The surface that this nanobody covered on its target, the ribosomal silencing factor RsfS from Clostridiaceae, was made up of β-strands with adjoining loops and helical residues. It mixed aromatic and aliphatic side chains with histidines and acidic groups. Every structure and outcome described here was computed, and none was measured.

Target sequence: MIGETKNMAIEIGKIADAKKGQDIVILDIRQISSFADYFVIASGTSTRHVKAIADEIEDQMKDKGFELNHKEGYDSGTWILMDYNTVIVHIFIEEQRSFYSIERVWRDATQLGIDI

Starting nanobody: EVQLVESGGGLVQAGGSLRLFCAASGFTNRFYTASWLRQAPGKRREWVALINYLDNTDYADSVKDRFTISRDNAKNTVSLQMNSLKPEDTAIYFCARVDATRDPYDEDNYPYWGQGTQVTVSS

Predicted complex (target, then binder):
């Protein structure tokens, strides 16, 4: 279960990277929150790029049998949140990333590497 | 039907404490930011404190270290503990809620508001 959730987070990170997402970070938040197990965080260079990253993640994860529970912020494309229950994906345009204070959660989290 | 209801307001002497509560009902989205804002007589409404869906908090400089925002998910309430109250804290206090991905410092982004509760701090 935990290993499978970790592998899902890593796979999402690889999809974002293949779609030229920037500053990709995978955080293990299990020690600091009961809300989810992992965050996958990426930046796009424009709202169109952010939407494209989100679309690719959703498409590839659906092909692997993982359906989204909730998607938010897609229409604006400045911050898209994708809820895979135990894995939460955040895709920002670069200028919005620090604004929403998600970095406070990141300070105490274990950061995972991705093999690309 | 979604609803936010504030309670806990009242009259208190300067230096005293008060705890406000915001009861939420009908909401199903767990990805939200809740805020407290206040409006003093003759002044524009100002943001006071927020708590996001990850329990990260932020405060206006004027209340920092005196006020604490917290959430009780079991009771579906957000509260504001107000310590060391000053006469300038006198205002109507509102709770409001916005989706997680919207800018929580822009009050125009908040579609859901309570009716407010009066806090009066006397000298």

Residues are numbered sequentially along each chain, not by an antibody scheme. All three of the nanobody's binding loops, CDR1, CDR2 and CDR3, touched the target at the start. Each trial was built on the best design so far and compared with it, and changes were kept only when the result ranked higher.

## Trial 1: N56F

Binder Asn56, in CDR2, lay against target Arg104. With N56F the design ranked higher, and the change was kept. The new ring rested on target Phe99 and Tyr100, aromatic helix residues that probably suited it better than they did a small amide. Binder Leu54 also reached target Trp79, and binder Thr101 gained a hydrogen bond to the backbone of target Gly73.

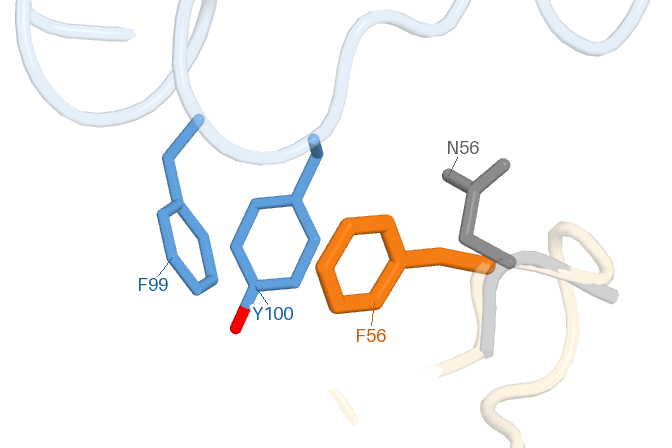
N56F beside target Phe99 and Tyr100, with the old binder laid onto the new pose, the old side chain gray, the new one orange and target residues blue. These views use one predicted model apiece and draw its polar contacts as dashes; only those that persist from model to model count as bonds in the text.

## Trial 2: F56E

F56E put a carboxylate in place of the binder ring touching target Phe99 and Tyr100. The design ranked lower. Glutamate met target Ser101 instead, and the Trp79 and Gly73 contacts gained in trial 1 disappeared, as did that between binder Tyr105 and target Phe99. A new hydrogen bond from binder Asn29 to target His70 apparently could not offset the lost packing.

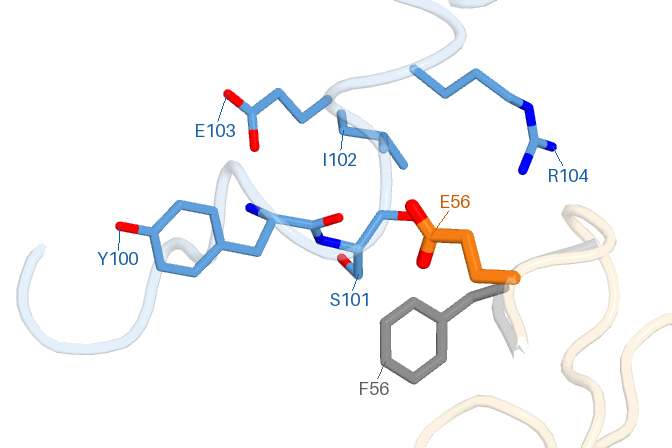
F56E with target residues Tyr100 through Arg104.

## Trial 3: D55I and Y105W

Binder Asp55 in CDR2 grazed target Val105, while binder Tyr105 in CDR3 leaned on target Phe99. Together, D55I and Y105W ranked lower. The isoleucine found no steady partner, the tryptophan stayed on Phe99, and binder Asn29 gained contact with target His70. These contacts did not explain the drop, and neither change could be blamed alone.

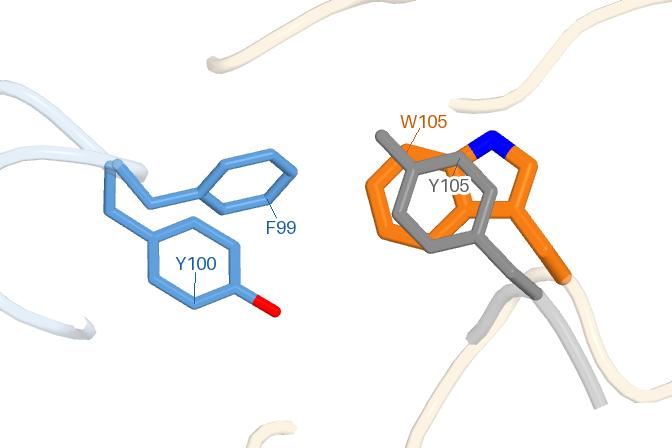
Y105W beside target Phe99 and Tyr100.

## Trial 4: Y105V

Y105V exchanged the binder tyrosine on target Phe99 for a small branched side chain. The ranking stayed about the same. Valine made no lasting target contact, suggesting that the tyrosine had contributed little overall.

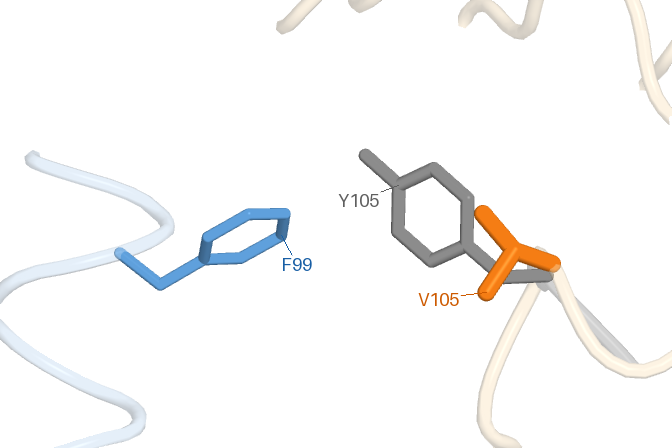
Y105V near target Phe99.

## Trial 5: F56I

Binder Phe56, which rested on target Phe99 and Tyr100, became aliphatic with F56I. This version ranked lower. Isoleucine touched target Val105 instead, and the Trp79 and Gly73 contacts from trial 1 were again lost. Hydrophobicity alone seemed insufficient without the ring's reach and flat face.

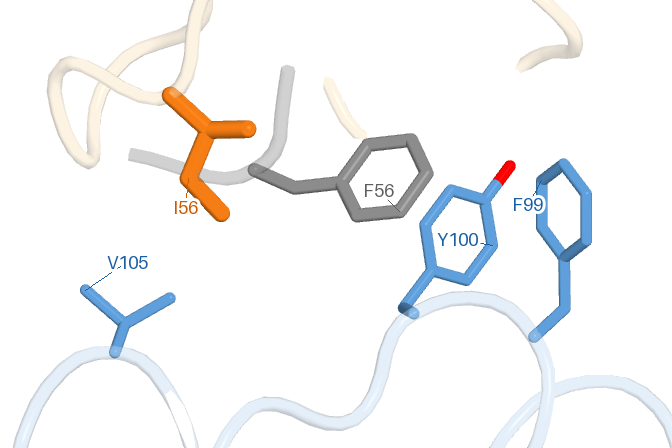
F56I with target Phe99, Tyr100 and Val105.

## Trial 6: F31N

In CDR1, binder Phe31 nestled among target Phe35, His70, Leu81, Asp83 and Ile88. After F31N, the design ranked far lower. The prediction gave no reliable pose from which to read new contacts, but a small polar amide plausibly could not fill this largely hydrophobic site.

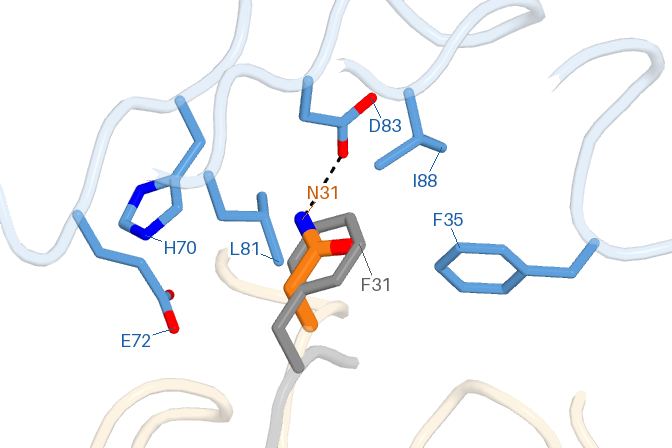
F31N amid target Phe35, His70, Leu81, Asp83 and Ile88.

## Trial 7: F31Y

F31Y added a hydroxyl to the same binder ring, within the same cluster of target residues. The result ranked about level with the best design so far. Tyrosine kept its packing against target His70, Leu81, Asp83 and Ile88 and formed a hydrogen bond to Asp83. However, it left target Phe35, whose backbone also lost a hydrogen bond from binder Arg30. Gains and losses may have cancelled.

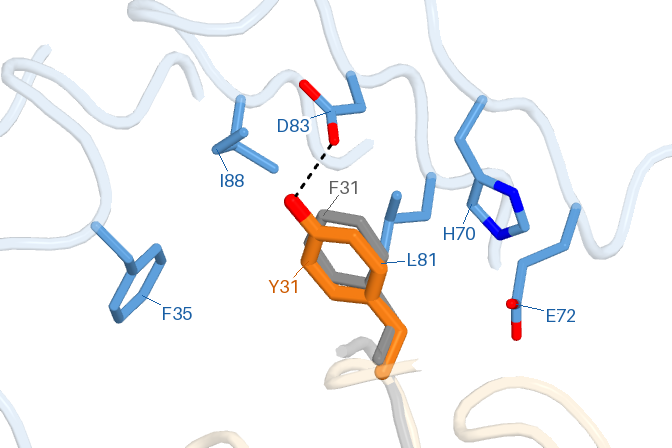
F31Y amid target Phe35, His70, Leu81, Asp83 and Ile88.

## Trial 8: D99H and T101H

In CDR3, binder Asp99 sat near the like charge of target Glu72. Binder Thr101 hydrogen-bonded to Glu72 through both backbone and side chain, bonded to the backbone of target Gly73, and touched target Trp79. The combination of D99H and T101H ranked far lower.

Both histidines formed hydrogen bonds to Glu72, but the backbone bonds involving binder positions 100 and 101 vanished, along with the latter's Trp79 contact. Backbone bonds demand precise loop placement, so the new side-chain bonds were probably poor substitutes. The effects of the two changes could not be separated.

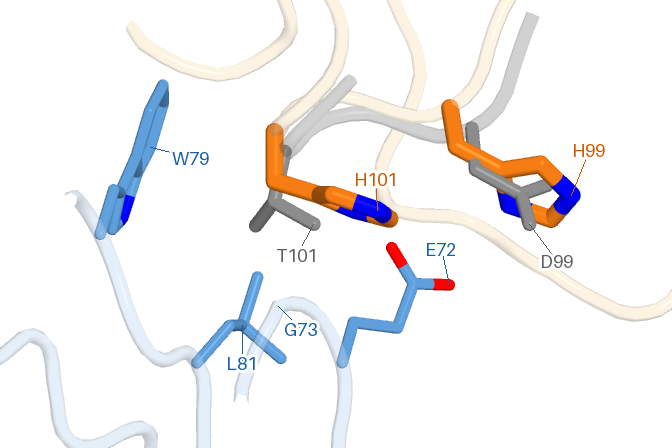
D99H and T101H with target Glu72, Gly73, Trp79 and Leu81.

## Trial 9: R30L and Y53M

Binder Arg30 in CDR1 formed a salt bridge with target Asp83 and hydrogen bonds to the backbones of target Phe35 and Asn85. Binder Tyr53 in CDR2 touched target Phe35, Trp79, Leu81 and His90, with a hydrogen bond to the last. R30L and Y53M left the ranking essentially unchanged.

Leucine only brushed Phe35, while methionine kept the tyrosine's packing partners and added target Phe39. Binder Leu54 also reached target Tyr100. Either the polar bonds mattered little or the extra packing made up for them.

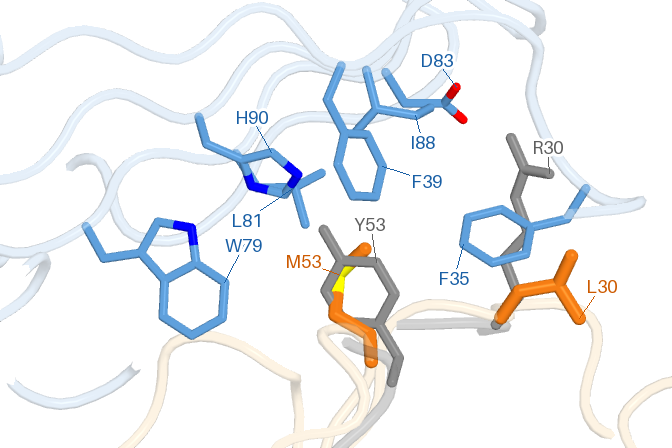
R30L and Y53M with target Phe35, Phe39, Trp79, Asp83 and His90.

## Trial 10: A100Y

Binder Ala100 in CDR3 made a backbone hydrogen bond to target Glu72. Enlarging it with A100Y gave a design that ranked far lower. No trustworthy pose emerged, perhaps because a bulky ring could not fit where the loop ran so close to the target strand.

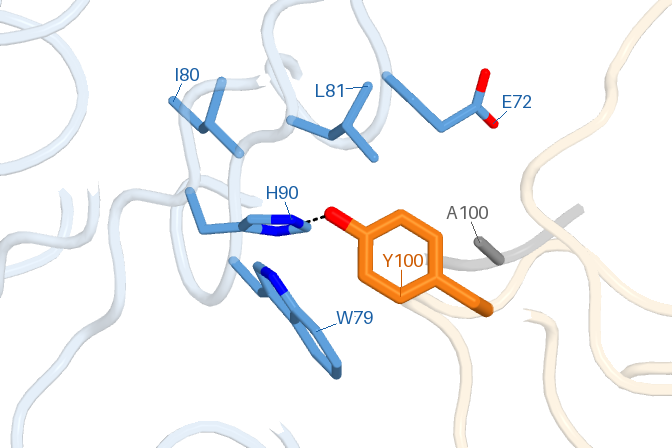
A100Y near target Glu72, Trp79, Leu81 and His90.

## Trial 11: R30K

R30K preserved the positive charge of the binder arginine that engaged target Phe35, Asp83 and Asn85. It ranked about the same. Lysine held on to Phe35 but lost the salt bridge and the Asn85 bond, and binder Phe31 slipped off Phe35. As in trial 9, the salt bridge appeared dispensable.

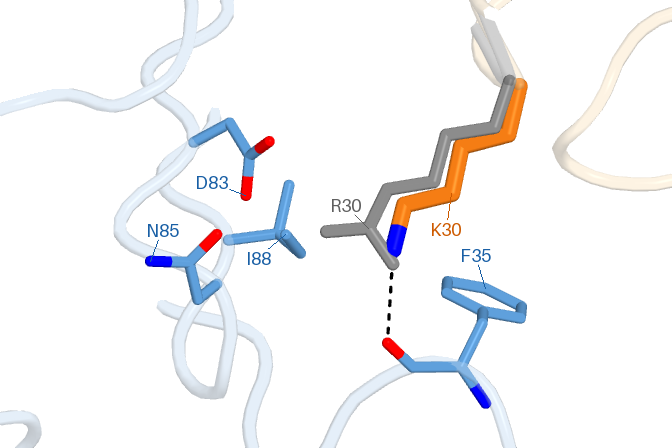
R30K with target Phe35, Asp83, Asn85 and Ile88.

## Trial 12: T101K

Binder Thr101 fitted against target Glu72, Gly73 and Trp79. With T101K, the design ranked far lower and could not be placed with confidence. Although lysine complemented the glutamate's charge, its long, flexible chain probably could not reproduce threonine's close hydrogen bonding.

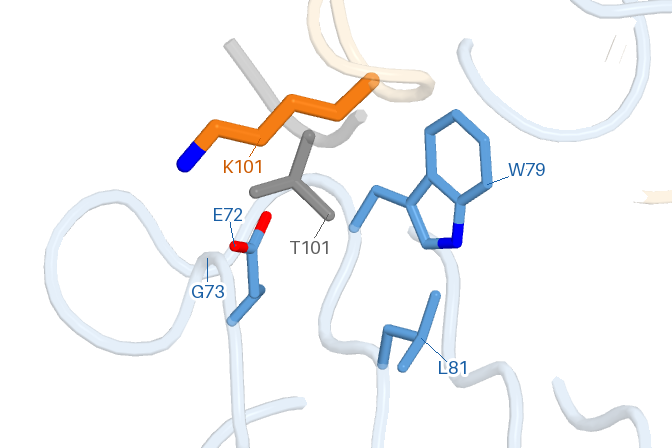
T101K with target Glu72, Gly73, Trp79 and Leu81.

## Trial 13: F56L

F56L substituted leucine for the binder ring on target Phe99 and Tyr100. The variant ranked lower. Leucine settled on target Arg104, binder Leu54 lost target Trp79 and Ile102, and binder Thr101 lost its bond to target Gly73. This recurring pattern suggested that the ring helped seat the nanobody beyond its own patch.

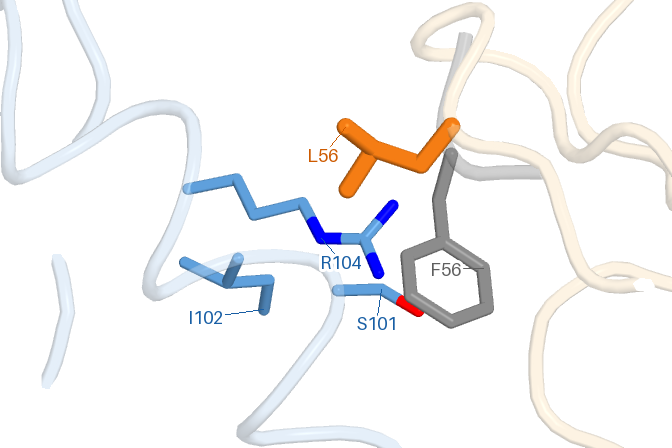
F56L with target Ser101, Ile102 and Arg104.

## Trial 14: L54W and V98A

Binder Leu54 in CDR2 touched target Phe39, Trp79, His90 and Ile102 and made a backbone hydrogen bond to target Trp106. Binder Val98 in CDR3 had no consistent target contact. The design carrying L54W and V98A ranked higher, and both changes joined N56F in the best design so far.

Tryptophan gave up Phe39 and the backbone bond but spread across target Trp79, His90, Tyr100, Ile102, Val105 and Trp106. Alanine, like valine, had no steady target partner. Fuller coverage of this hydrophobic patch between strands and helix was a plausible reason, though neither change was tested alone.

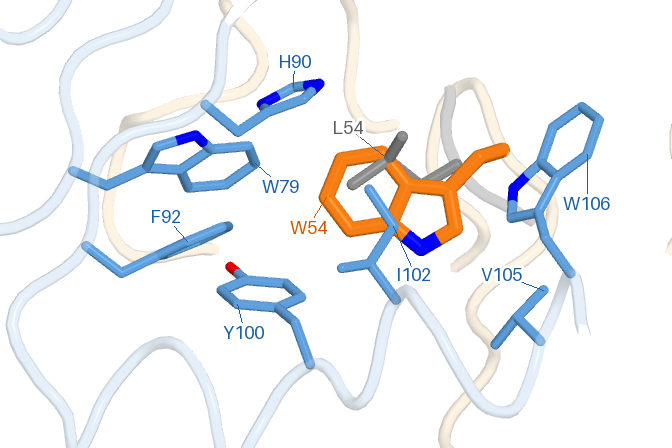
L54W among target Trp79, His90, Tyr100, Ile102, Val105 and Trp106.

## Trial 15: F56N

Binder Phe56 still lay on target Phe99 and Tyr100 when F56N restored the starting residue. This design ranked far lower. Asparagine made no stable target contact, binder Trp54 lost target His90 and Tyr100, and binder Thr101 lost target Gly73. The tryptophan's fit thus seemed to depend on the nearby phenylalanine.

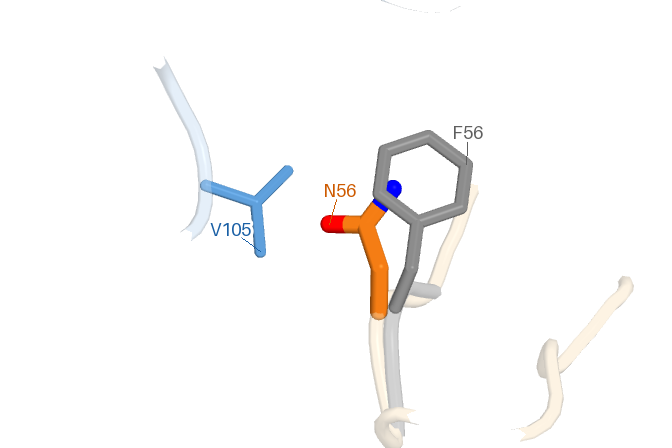
F56N with target Val105.

## Trial 16: T101R

T101R replaced the binder threonine that hydrogen-bonded to target Glu72 and touched target Gly73 and Trp79. The outcome was a far lower ranking, with no dependable pose. As with lysine, a compact fit probably mattered more than an opposite charge.

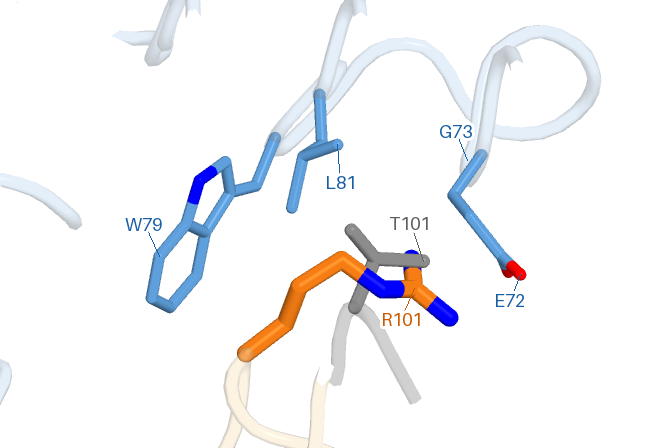
T101R with target Glu72, Gly73, Trp79 and Leu81.

## Trial 17: Y105F

Y105F removed the hydroxyl from binder Tyr105, which rested on target Phe99. The design ranked higher, and the change was kept. Phenylalanine touched the same residue, so the contacts did not explain the gain. Possibly the cost of partly burying the hydroxyl had offset the ring's benefit, which would also fit valine's earlier tie with tyrosine.

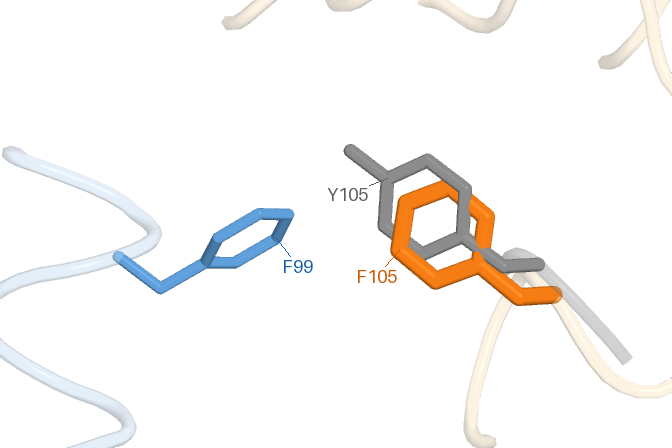
Y105F beside target Phe99.

## The resulting design and its lessons

The best design overall came from trial 17. It carried L54W, N56F, V98A and Y105F, ranked far higher than the start, and had a confidently predicted interface.

Final nanobody: EVQLVESGGGLVQAGGSLRLFCAASGFTNRFYTASWLRQAPGKRREWVALINYWDFTDYADSVKDRFTISRDNAKNTVSLQMNSLKPEDTAIYFCARADATRDPFDEDNYPYWGQGTQVTVSS

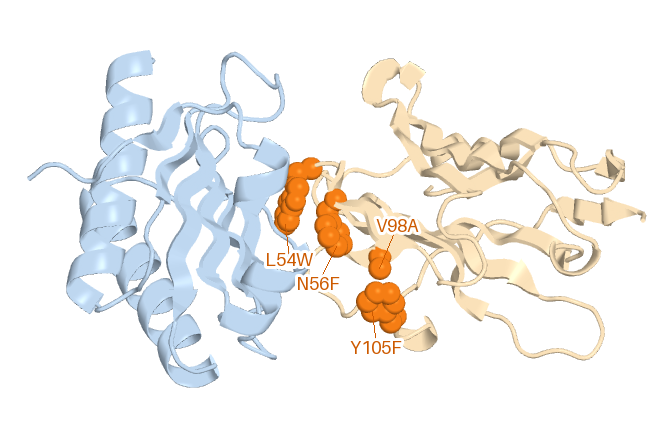
The whole final complex, with the target pale blue, the binder pale orange and side chains that differ from the start as orange spheres.

The predictions favored aromatic packing combined with a closely fitted CDR3. Binder position 31 suited phenylalanine or tyrosine against target His70, Leu81 and Ile88. Position 56 did best with phenylalanine against target Phe99 and Tyr100, and phenylalanine was also preferred at binder position 105. Tryptophan at position 54, introduced together with Ala98, covered the patch from target Trp79 to Trp106. Compact binder Ala100 and Thr101 maintained the backbone hydrogen bonds to target Glu72, while binder positions 30 and 53 tolerated the alternatives tried.

The predictions disfavored asparagine at binder position 31, every non-aromatic residue tried at 56, and larger side chains at 100 or 101, even those whose positive charge looked like a match for target Glu72.